Mutating a minibinder against a PqqD family protein

The site on this gammaproteobacterial PqqD family protein posed a mixed chemical problem. It presented a strand edge with backbone groups available for hydrogen bonding, nonpolar side chains to cover, and charged and histidine residues nearby. A binder had to fit greasy and polar surfaces together.

Target sequence: MTYINQKRKEVRTIQIEQELMLHDPAVHKVYVLNPTAVCVWDLCDGKHTIEQMVAAVSTQFDNTAQADISEDVQQTLDWFSEYGLLEKKGS

Starting binder, 91 residues: NKIEKQKKKNLKLLKKIAKSSGSVEFIGDRDFEAEPLETKEEVEEEIEEVEEVKEESEDKEVILLQQIILPLLKSLMKEFEKEEKKKKKNQ

In silico complex, binder last:
């Protein structure tokens, strides 16, 4: 059973400069994403693989080290999951 | 322009709130400079500034930020009030 990385619909978004503000009304918390996290968040639609997210981040940043980008993407997804910002898959 | 300046001011205020409480978290960026809000009076001053800005704004995104930031500041003020009551009970 593969875990689906999909945004919770209740989370509201507001653009601030190159960063995104997420508002989670269920816990009354706000999360401010840096540009890398915004790129990952935009792809959390339940239709993108981690490899596709890494490719998108690599395209947006002038970076020759692919391993660092993969690690950053996984850490960002771990934060989204830890904060409860992603839909949980019912299995 | 006024809208971009207001968005930058709102980000600065969100950083102050993040240093003062856990109601705002920064994802992917943990090394930022901000003065925490340490007293009820400091929070009250920020509330007044936020309410004043909405009189000058026509942008719906700026208005929404004020509707989110203002409740966060009021909640922070209530947390300071709770902490003062707890100190008095312990004395």
């Amino acid at each position: 059973m593969t875990y689906i990385n999909q945004k919770r619909k209740e989370v509201r978004t507001i653009q601030i400069e190159q960063e995104l503000m997420l508002h989670d009304p269920a816990v009354h918390k706000v999360y401010v994403l840096n540009p890398t996290a915004v790129c990952v968040w935009d792809l959390c639609d339940g239709k993108h693989t981690i490899e596709q997210m890494v490719a998108a981040v690599s395209t947006q940043f002038d970076n020759t080290a692919q391993a660092d980008i993969s690690e950053d993407v996984q850490q960002t997804l771990d934060w989204f999951s830890e904060y409860g910002l992603l839909e949980k898959k019912g299995s | 322009n006024k809208i971009e300046k207001q968005k930058k001011k709102n980000l600065k205020l969100l950083k102050k709130i993040a240093k003062s409480s856990g109601s705002v978290e920064f994802i992917g960026d943990r090394d930022f400079e901000a003065e925490p809000l340490e007293t009820k009076e400091e929070v009250e001053e920020e509330i007044e500034e936020v309410e004043e800005v909405k009189e000058e704004s026509e942008d719906k995104e700026v208005i929404l930020l004020q509707q989110i930031i203002l409740p966060l500041l009021k909640s922070l003020m209530k947390e300071f009030e709770k902490e003062e009551k707890k100190k008095k009970k312990n004395q």

In the starting model, the binder's strand 1 paired with the target's backbone at V30, V32 and N34, while its helices 1 and 3 lay against the target's sheet. Every mutation below was made in the binder, on the current lead. Structures and outcomes alike were computed, so a prediction, not an assay, decided each comparison.

Step 1. The first mutation was E61D, in helix 3. It left predicted binding about the same. The glutamate had only grazed the target's I14 and Q15, and the shorter aspartate kept the charge but made no consistent contact. There was apparently little to lose, and the starting design remained the lead.

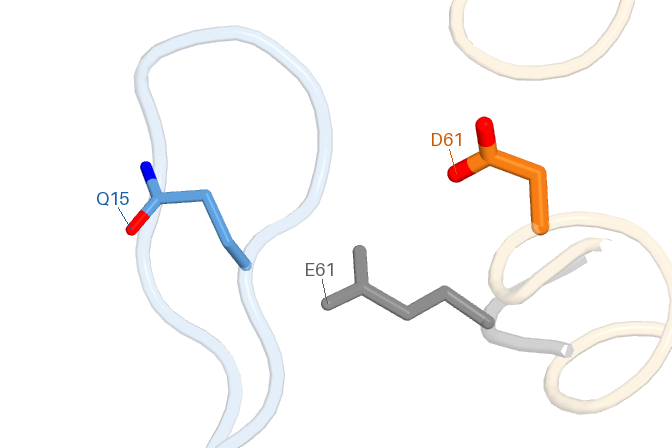
E61D near target Q15, with the old binder overlaid on the new pose and, as in all close-ups, the old side chain gray, the new one orange and target residues blue. Only one of the repeated predictions is pictured each time, with dashes for its possible hydrogen bonds; the description keeps to bonds found in a majority of the models.

Step 2. This variant combined E4M and K8R in helix 1 with G22F in the loop before strand 1. The predicted verdict was strongly destabilizing for binding. Originally, the binder's E4 had brushed target E17, K8 had rested against that same residue, and G22 had skimmed target K29. The variant could not be placed reliably on the target, so no single mutation could be blamed. It was discarded.

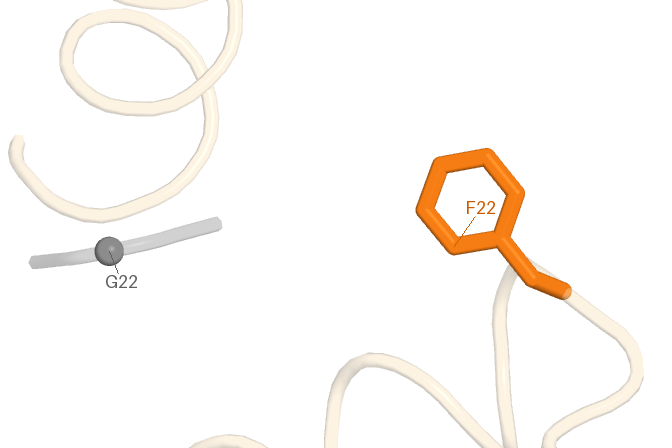
G22F, with the variant overlaid on the earlier pose and no target residue near enough to draw.

Step 3. L11V, G22R and L65Y yielded a binder predicted to grip the target far less firmly than the current lead. In helix 1, L11 had covered target I16, and in helix 3, L65 had sat against target I14, I16 and M21. Shortening one leucine and putting a hydroxyl into that greasy patch could each have been costly, as could replacing the loop glycine. Without a trustworthy pose the causes stayed unresolved, and none was kept.

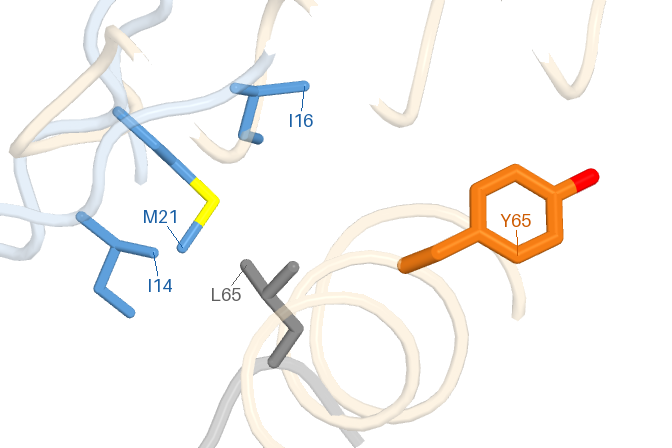
L65Y beside target I14, I16 and M21, with the variant overlaid on the earlier pose.

Step 4. The S23F change, just before strand 1, seemed to hurt predicted binding badly and was dropped. Its backbone hydrogen bond to target V30 survived, and binder K15 gained a salt bridge to target E19. However, the binder's K8, L14 and L65 lost their packing on target E17, M21 and I14, respectively. The bulky ring may have disturbed how both helices settled on the sheet.

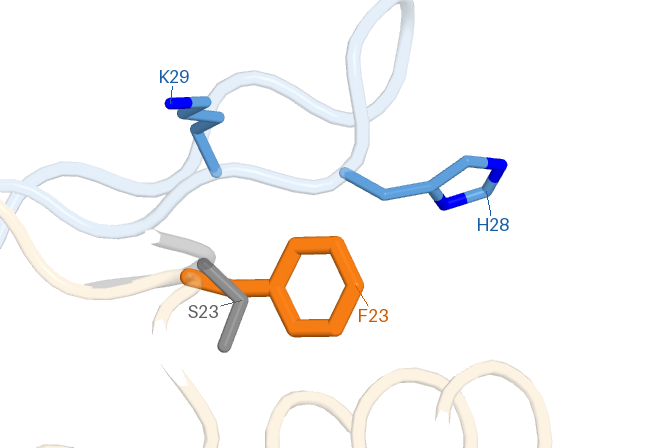
S23F beside target H28 and K29.

Step 5. Within the binder's loop, G22I alone sharply decreased predicted affinity and was rejected. The glycine had scarcely reached target K29, yet its replacement left no dependable pose. That faint contact did not explain the loss. Possibly the loop needed a backbone shape that a β-branched residue adopts poorly.

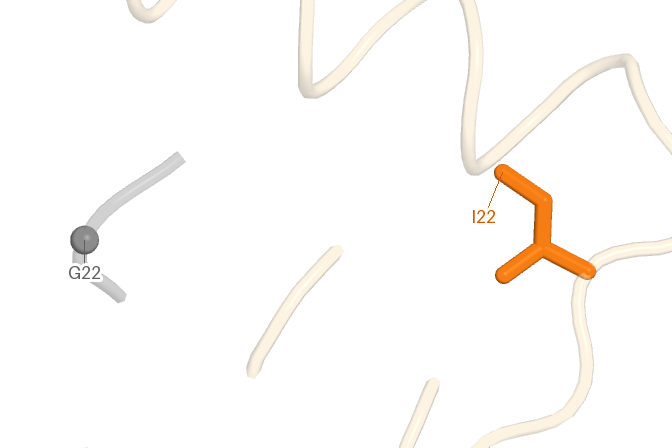
G22I, with the variant overlaid on the earlier pose and no target residue within drawing range.

Step 6. Next came G28D, in the loop after strand 1. It weakened predicted binding. The glycine's backbone had hydrogen-bonded to target N34, whereas the aspartate lay against target W79, and the neighbouring binder I27 also lost its backbone bond to N34. Adding a side chain here probably pried open the end of the strand pairing. Glycine stayed.

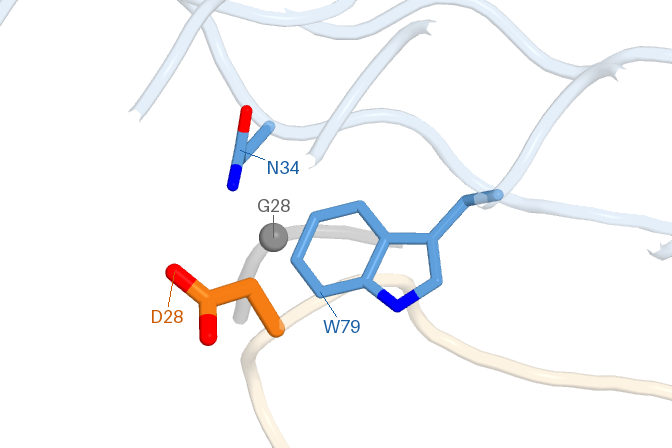
G28D with target N34 and W79.

Step 7. The mutation was E4V, and the computed verdict was neutral for binding. Glutamate and valine both made only glancing contact with target E17. Removing a negative charge near that acid brought no evident benefit, suggesting that this end of helix 1 was peripheral. The lead was unchanged.

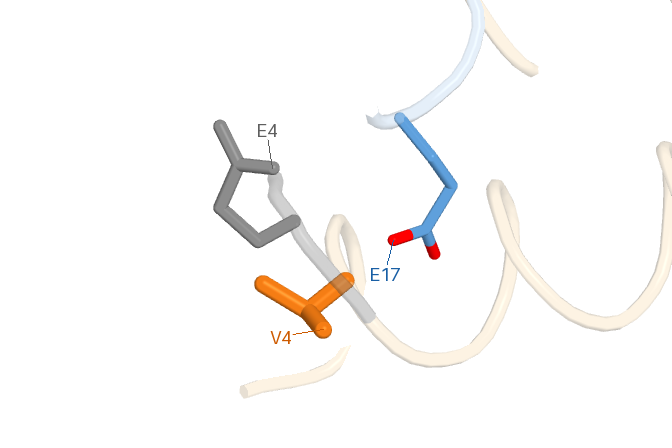
E4V near target E17.

Step 8. I27H, G28N and I68F gave a binder expected to hold the target less firmly, and were not kept. Binder I27 had nestled among target Y31, L33, W79, F80 and Y83. Histidine kept L33 and W79, reached A37 and hydrogen-bonded to T76, but gave up the other aromatics. Backbone bonding to target N34 vanished at both 27 and 28, with the asparagine merely brushing target Q75. In helix 3, F68 added target R12 and I14 to the existing M21 and H23 contacts, while binder L65 came off I14. Damage at the strand's end was a plausible cause, though no mutation was isolated.

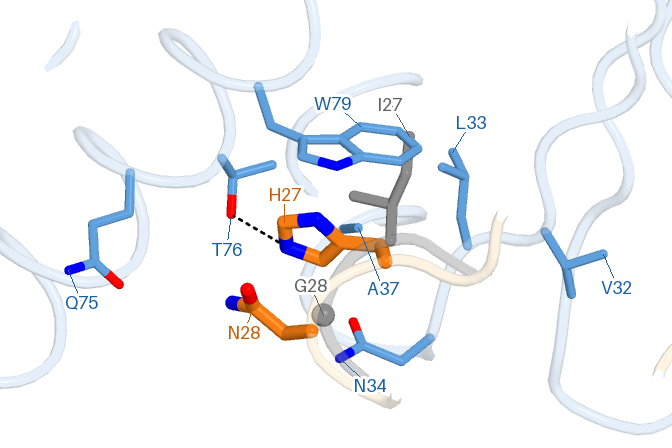
I27H and G28N among target V32, L33, N34, A37, Q75, T76 and W79.

Step 9. Together, K8R, E25D and P71E appeared to help predicted binding. R8 still lay against target E17 and now formed a salt bridge with it, a pairing well suited to arginine's guanidinium group. D25 preserved the strand's backbone bonds to target V30 and V32 and its packing on Y31. In helix 3, E71 came lightly against target H23 and H28, where proline had made no lasting contact. The credit could not be divided at this step, and all three entered the new lead.

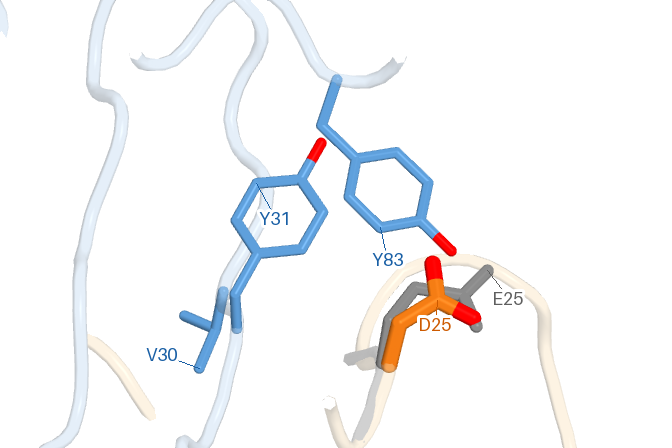
E25D with target V30, Y31 and Y83.

Step 10. In the new lead, G22D did not appreciably alter predicted affinity and was not adopted. Aspartate, like glycine, only skimmed target K29. Glycine was therefore not essential in this background. Aspartate tolerates unusual loop conformations better than isoleucine does, which may explain the contrast with step 5.

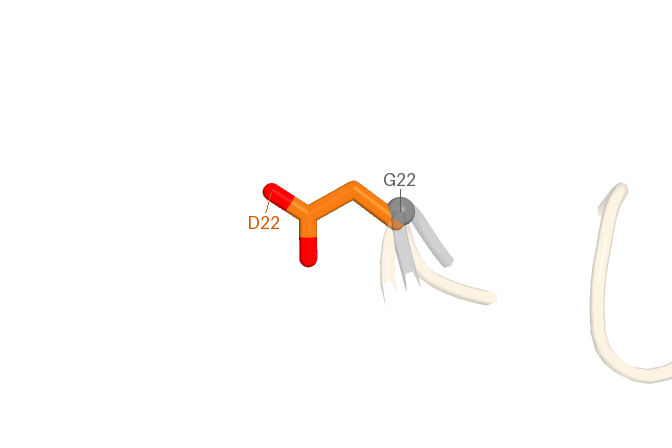
G22D, with no target residue close enough to show.

Step 11. S23D followed. It made no real difference to modelled binding, and serine was retained. The backbone bond to target V30 persisted, as it had with phenylalanine. A small polar side chain presumably fitted here without the disturbance seen with the large ring.

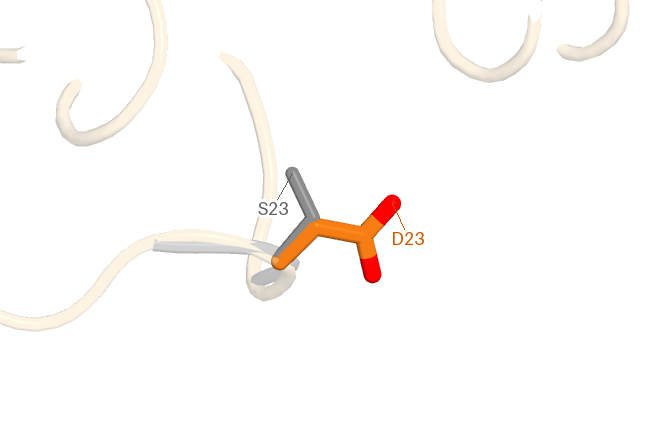
S23D, with no target residue near enough to appear.

Step 12. The change was I27W, and the prediction was destabilizing for binding. Tryptophan left the isoleucine's aromatic pocket to lie on target N34, A37 and T76, and the pose shifted. The binder's S23 and V24 lost hold of target V30, and its K7 lost a hydrogen bond to the backbone of target Q15. New helix 1 contacts with target I14 and E19, including a salt bridge, did not compensate. The indole was probably too large for the pocket, so isoleucine stayed.

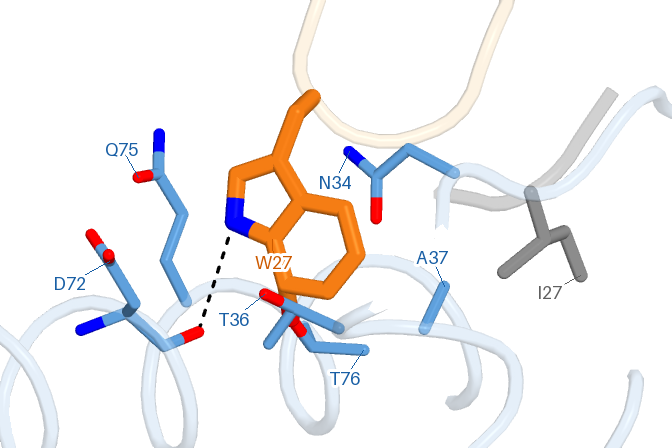
I27W near target N34, T36, A37, D72, Q75 and T76, with the old binder overlaid on the new pose.

Step 13. The reversion E71P yielded a binder predicted to grip less firmly than the current lead. The light contacts with target H23 and H28 disappeared, as did the binder's K7 bond to target Q15, R8 salt bridge to E17 and L65 packing on I14. Binder R30 gained target W79 and Y83, and binder L64 gained I16, without making up the deficit. This isolated a contribution from E71, which was retained. Since proline lacks a backbone NH and distorts helices, the benefit may have come partly from a better-seated helix 3.

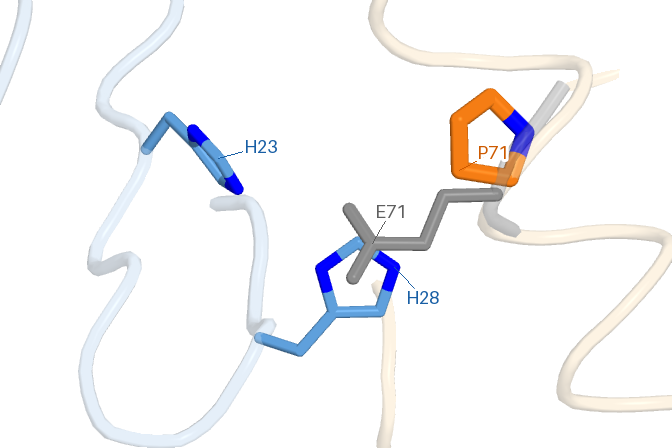
E71P with target H23 and H28.

Step 14. G22W, E61Y and L64E together seemed to hurt modelled binding and were set aside. W22 still only grazed target K29. Positions 61 and 64 both stayed against target I14, and Y61 hydrogen-bonded to the backbone of target Q15, while binder K7 lost its bond there. Replacing a leucine with a carboxylate beside nonpolar I14 might have been unfavorable, but the combination left that untested.

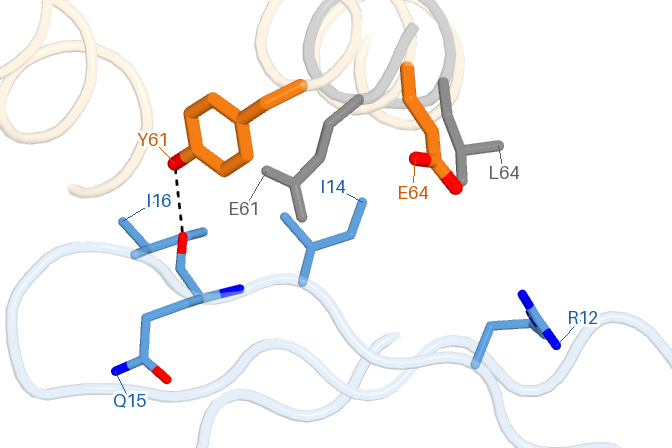
E61Y and L64E with target R12, I14, Q15 and I16.

Step 15. Combined, E4N, D25P and E61Y greatly decreased predicted affinity and were rejected. N4 and Y61 made no stable target contacts. P25 touched target Y31 and Y83 and kept the backbone bond to V32, but lost the one to V30. The binder's S23 and V24 also let go of V30, and its L14 left target M21. Proline cannot donate a backbone hydrogen bond, making it the likeliest, though unproven, cause of this unzipping.

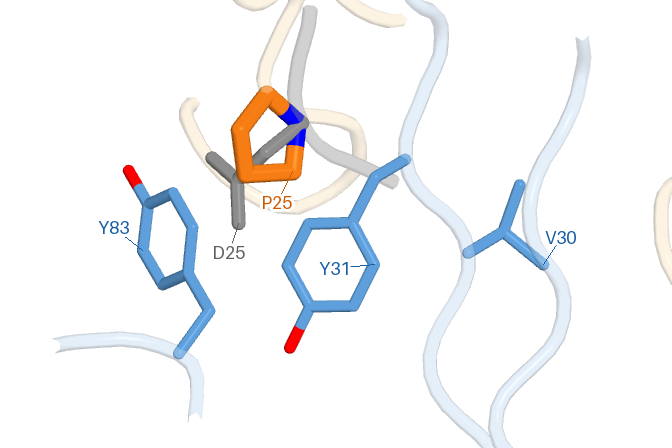
D25P with target V30, Y31 and Y83.

Step 16. Next was L65F, in helix 3. It strengthened predicted binding and was carried into the lead. Phenylalanine covered the same target I14, I16 and M21 as leucine had, while binder L14 gained packing on target V30 and binder E71 settled against target H28. The broader nonpolar ring probably filled the patch more fully. Tyrosine had been tried only alongside other mutations in step 3, so that result had not ruled out an aromatic here.

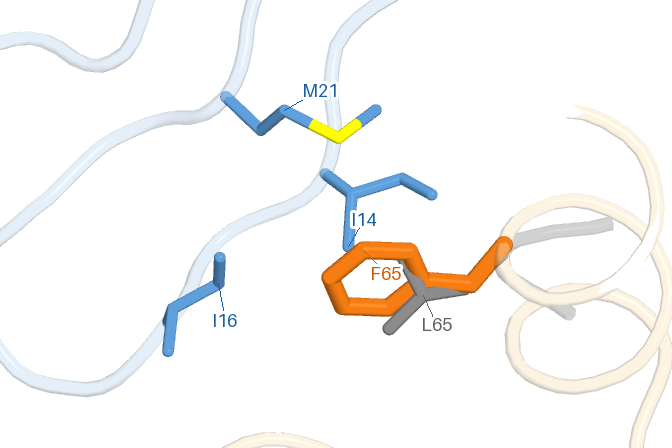
L65F against target I14, I16 and M21.

Step 17. The mutation was E61T, and the predicted verdict was neutral for binding. Threonine rested on target I14 just as the lead's glutamate did, suggesting that this contact did not require a charge. E61 was retained.

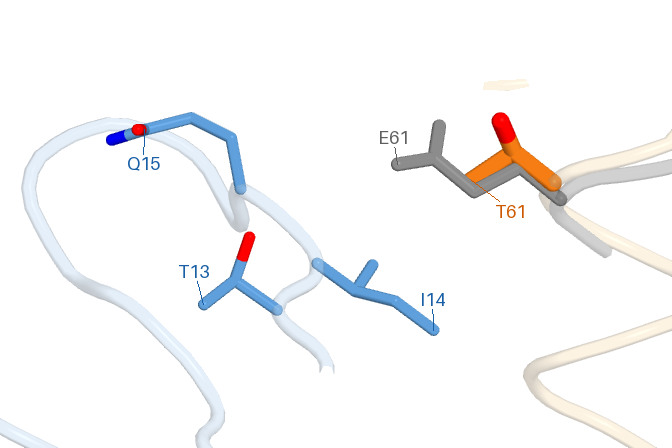
E61T near target T13, I14 and Q15.

The best design overall was the step 16 lead, carrying K8R, E25D, L65F and P71E. It had a confidently modelled interface and was predicted to bind far better than the start.

Final binder: NKIEKQKRKNLKLLKKIAKSSGSVDFIGDRDFEAEPLETKEEVEEEIEEVEEVKEESEDKEVILFQQIILELLKSLMKEFEKEEKKKKKNQ

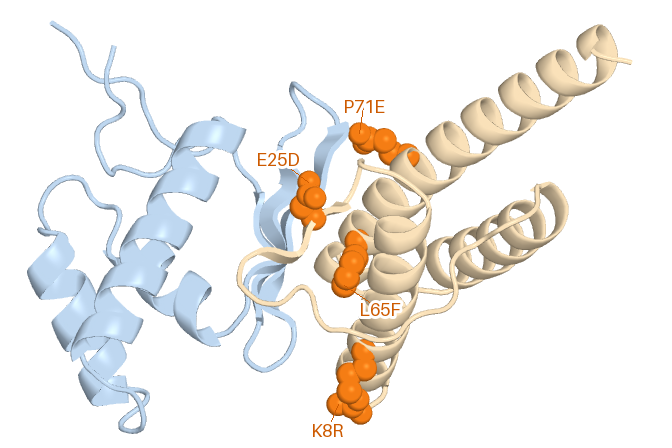
The final complex, with the target pale blue, the binder pale orange and side chains that differ from the start as orange spheres.

The predictions favored an unbroken backbone pairing between binder residues 23 to 28 and target V30, V32 and N34. It went with a small polar residue at 23, an available backbone NH at 25, glycine at 28, and the compact, nonpolar I27 among target Y31, L33, W79, F80 and Y83.

Beside the strand, the models favored nonpolar cover for target I14, I16, M21 and V30, centred on binder F65 and supported by L11, L14, V24, L64, I68 and L72. Polar contacts completed the interface: binder E71 hydrogen-bonded to target H28, R8 paired with E17, and K7 reached the Q15 backbone. Of those binder residues, only E71 was tested alone. Binder positions 4 and 61 tolerated the single substitutions tried.

The predictions argued against isoleucine at binder position 22, phenylalanine at 23, tryptophan at 27, aspartate at 28 and proline at 71, and less directly against proline at 25. New contacts did not make up for a disrupted strand pairing in any variant modelled.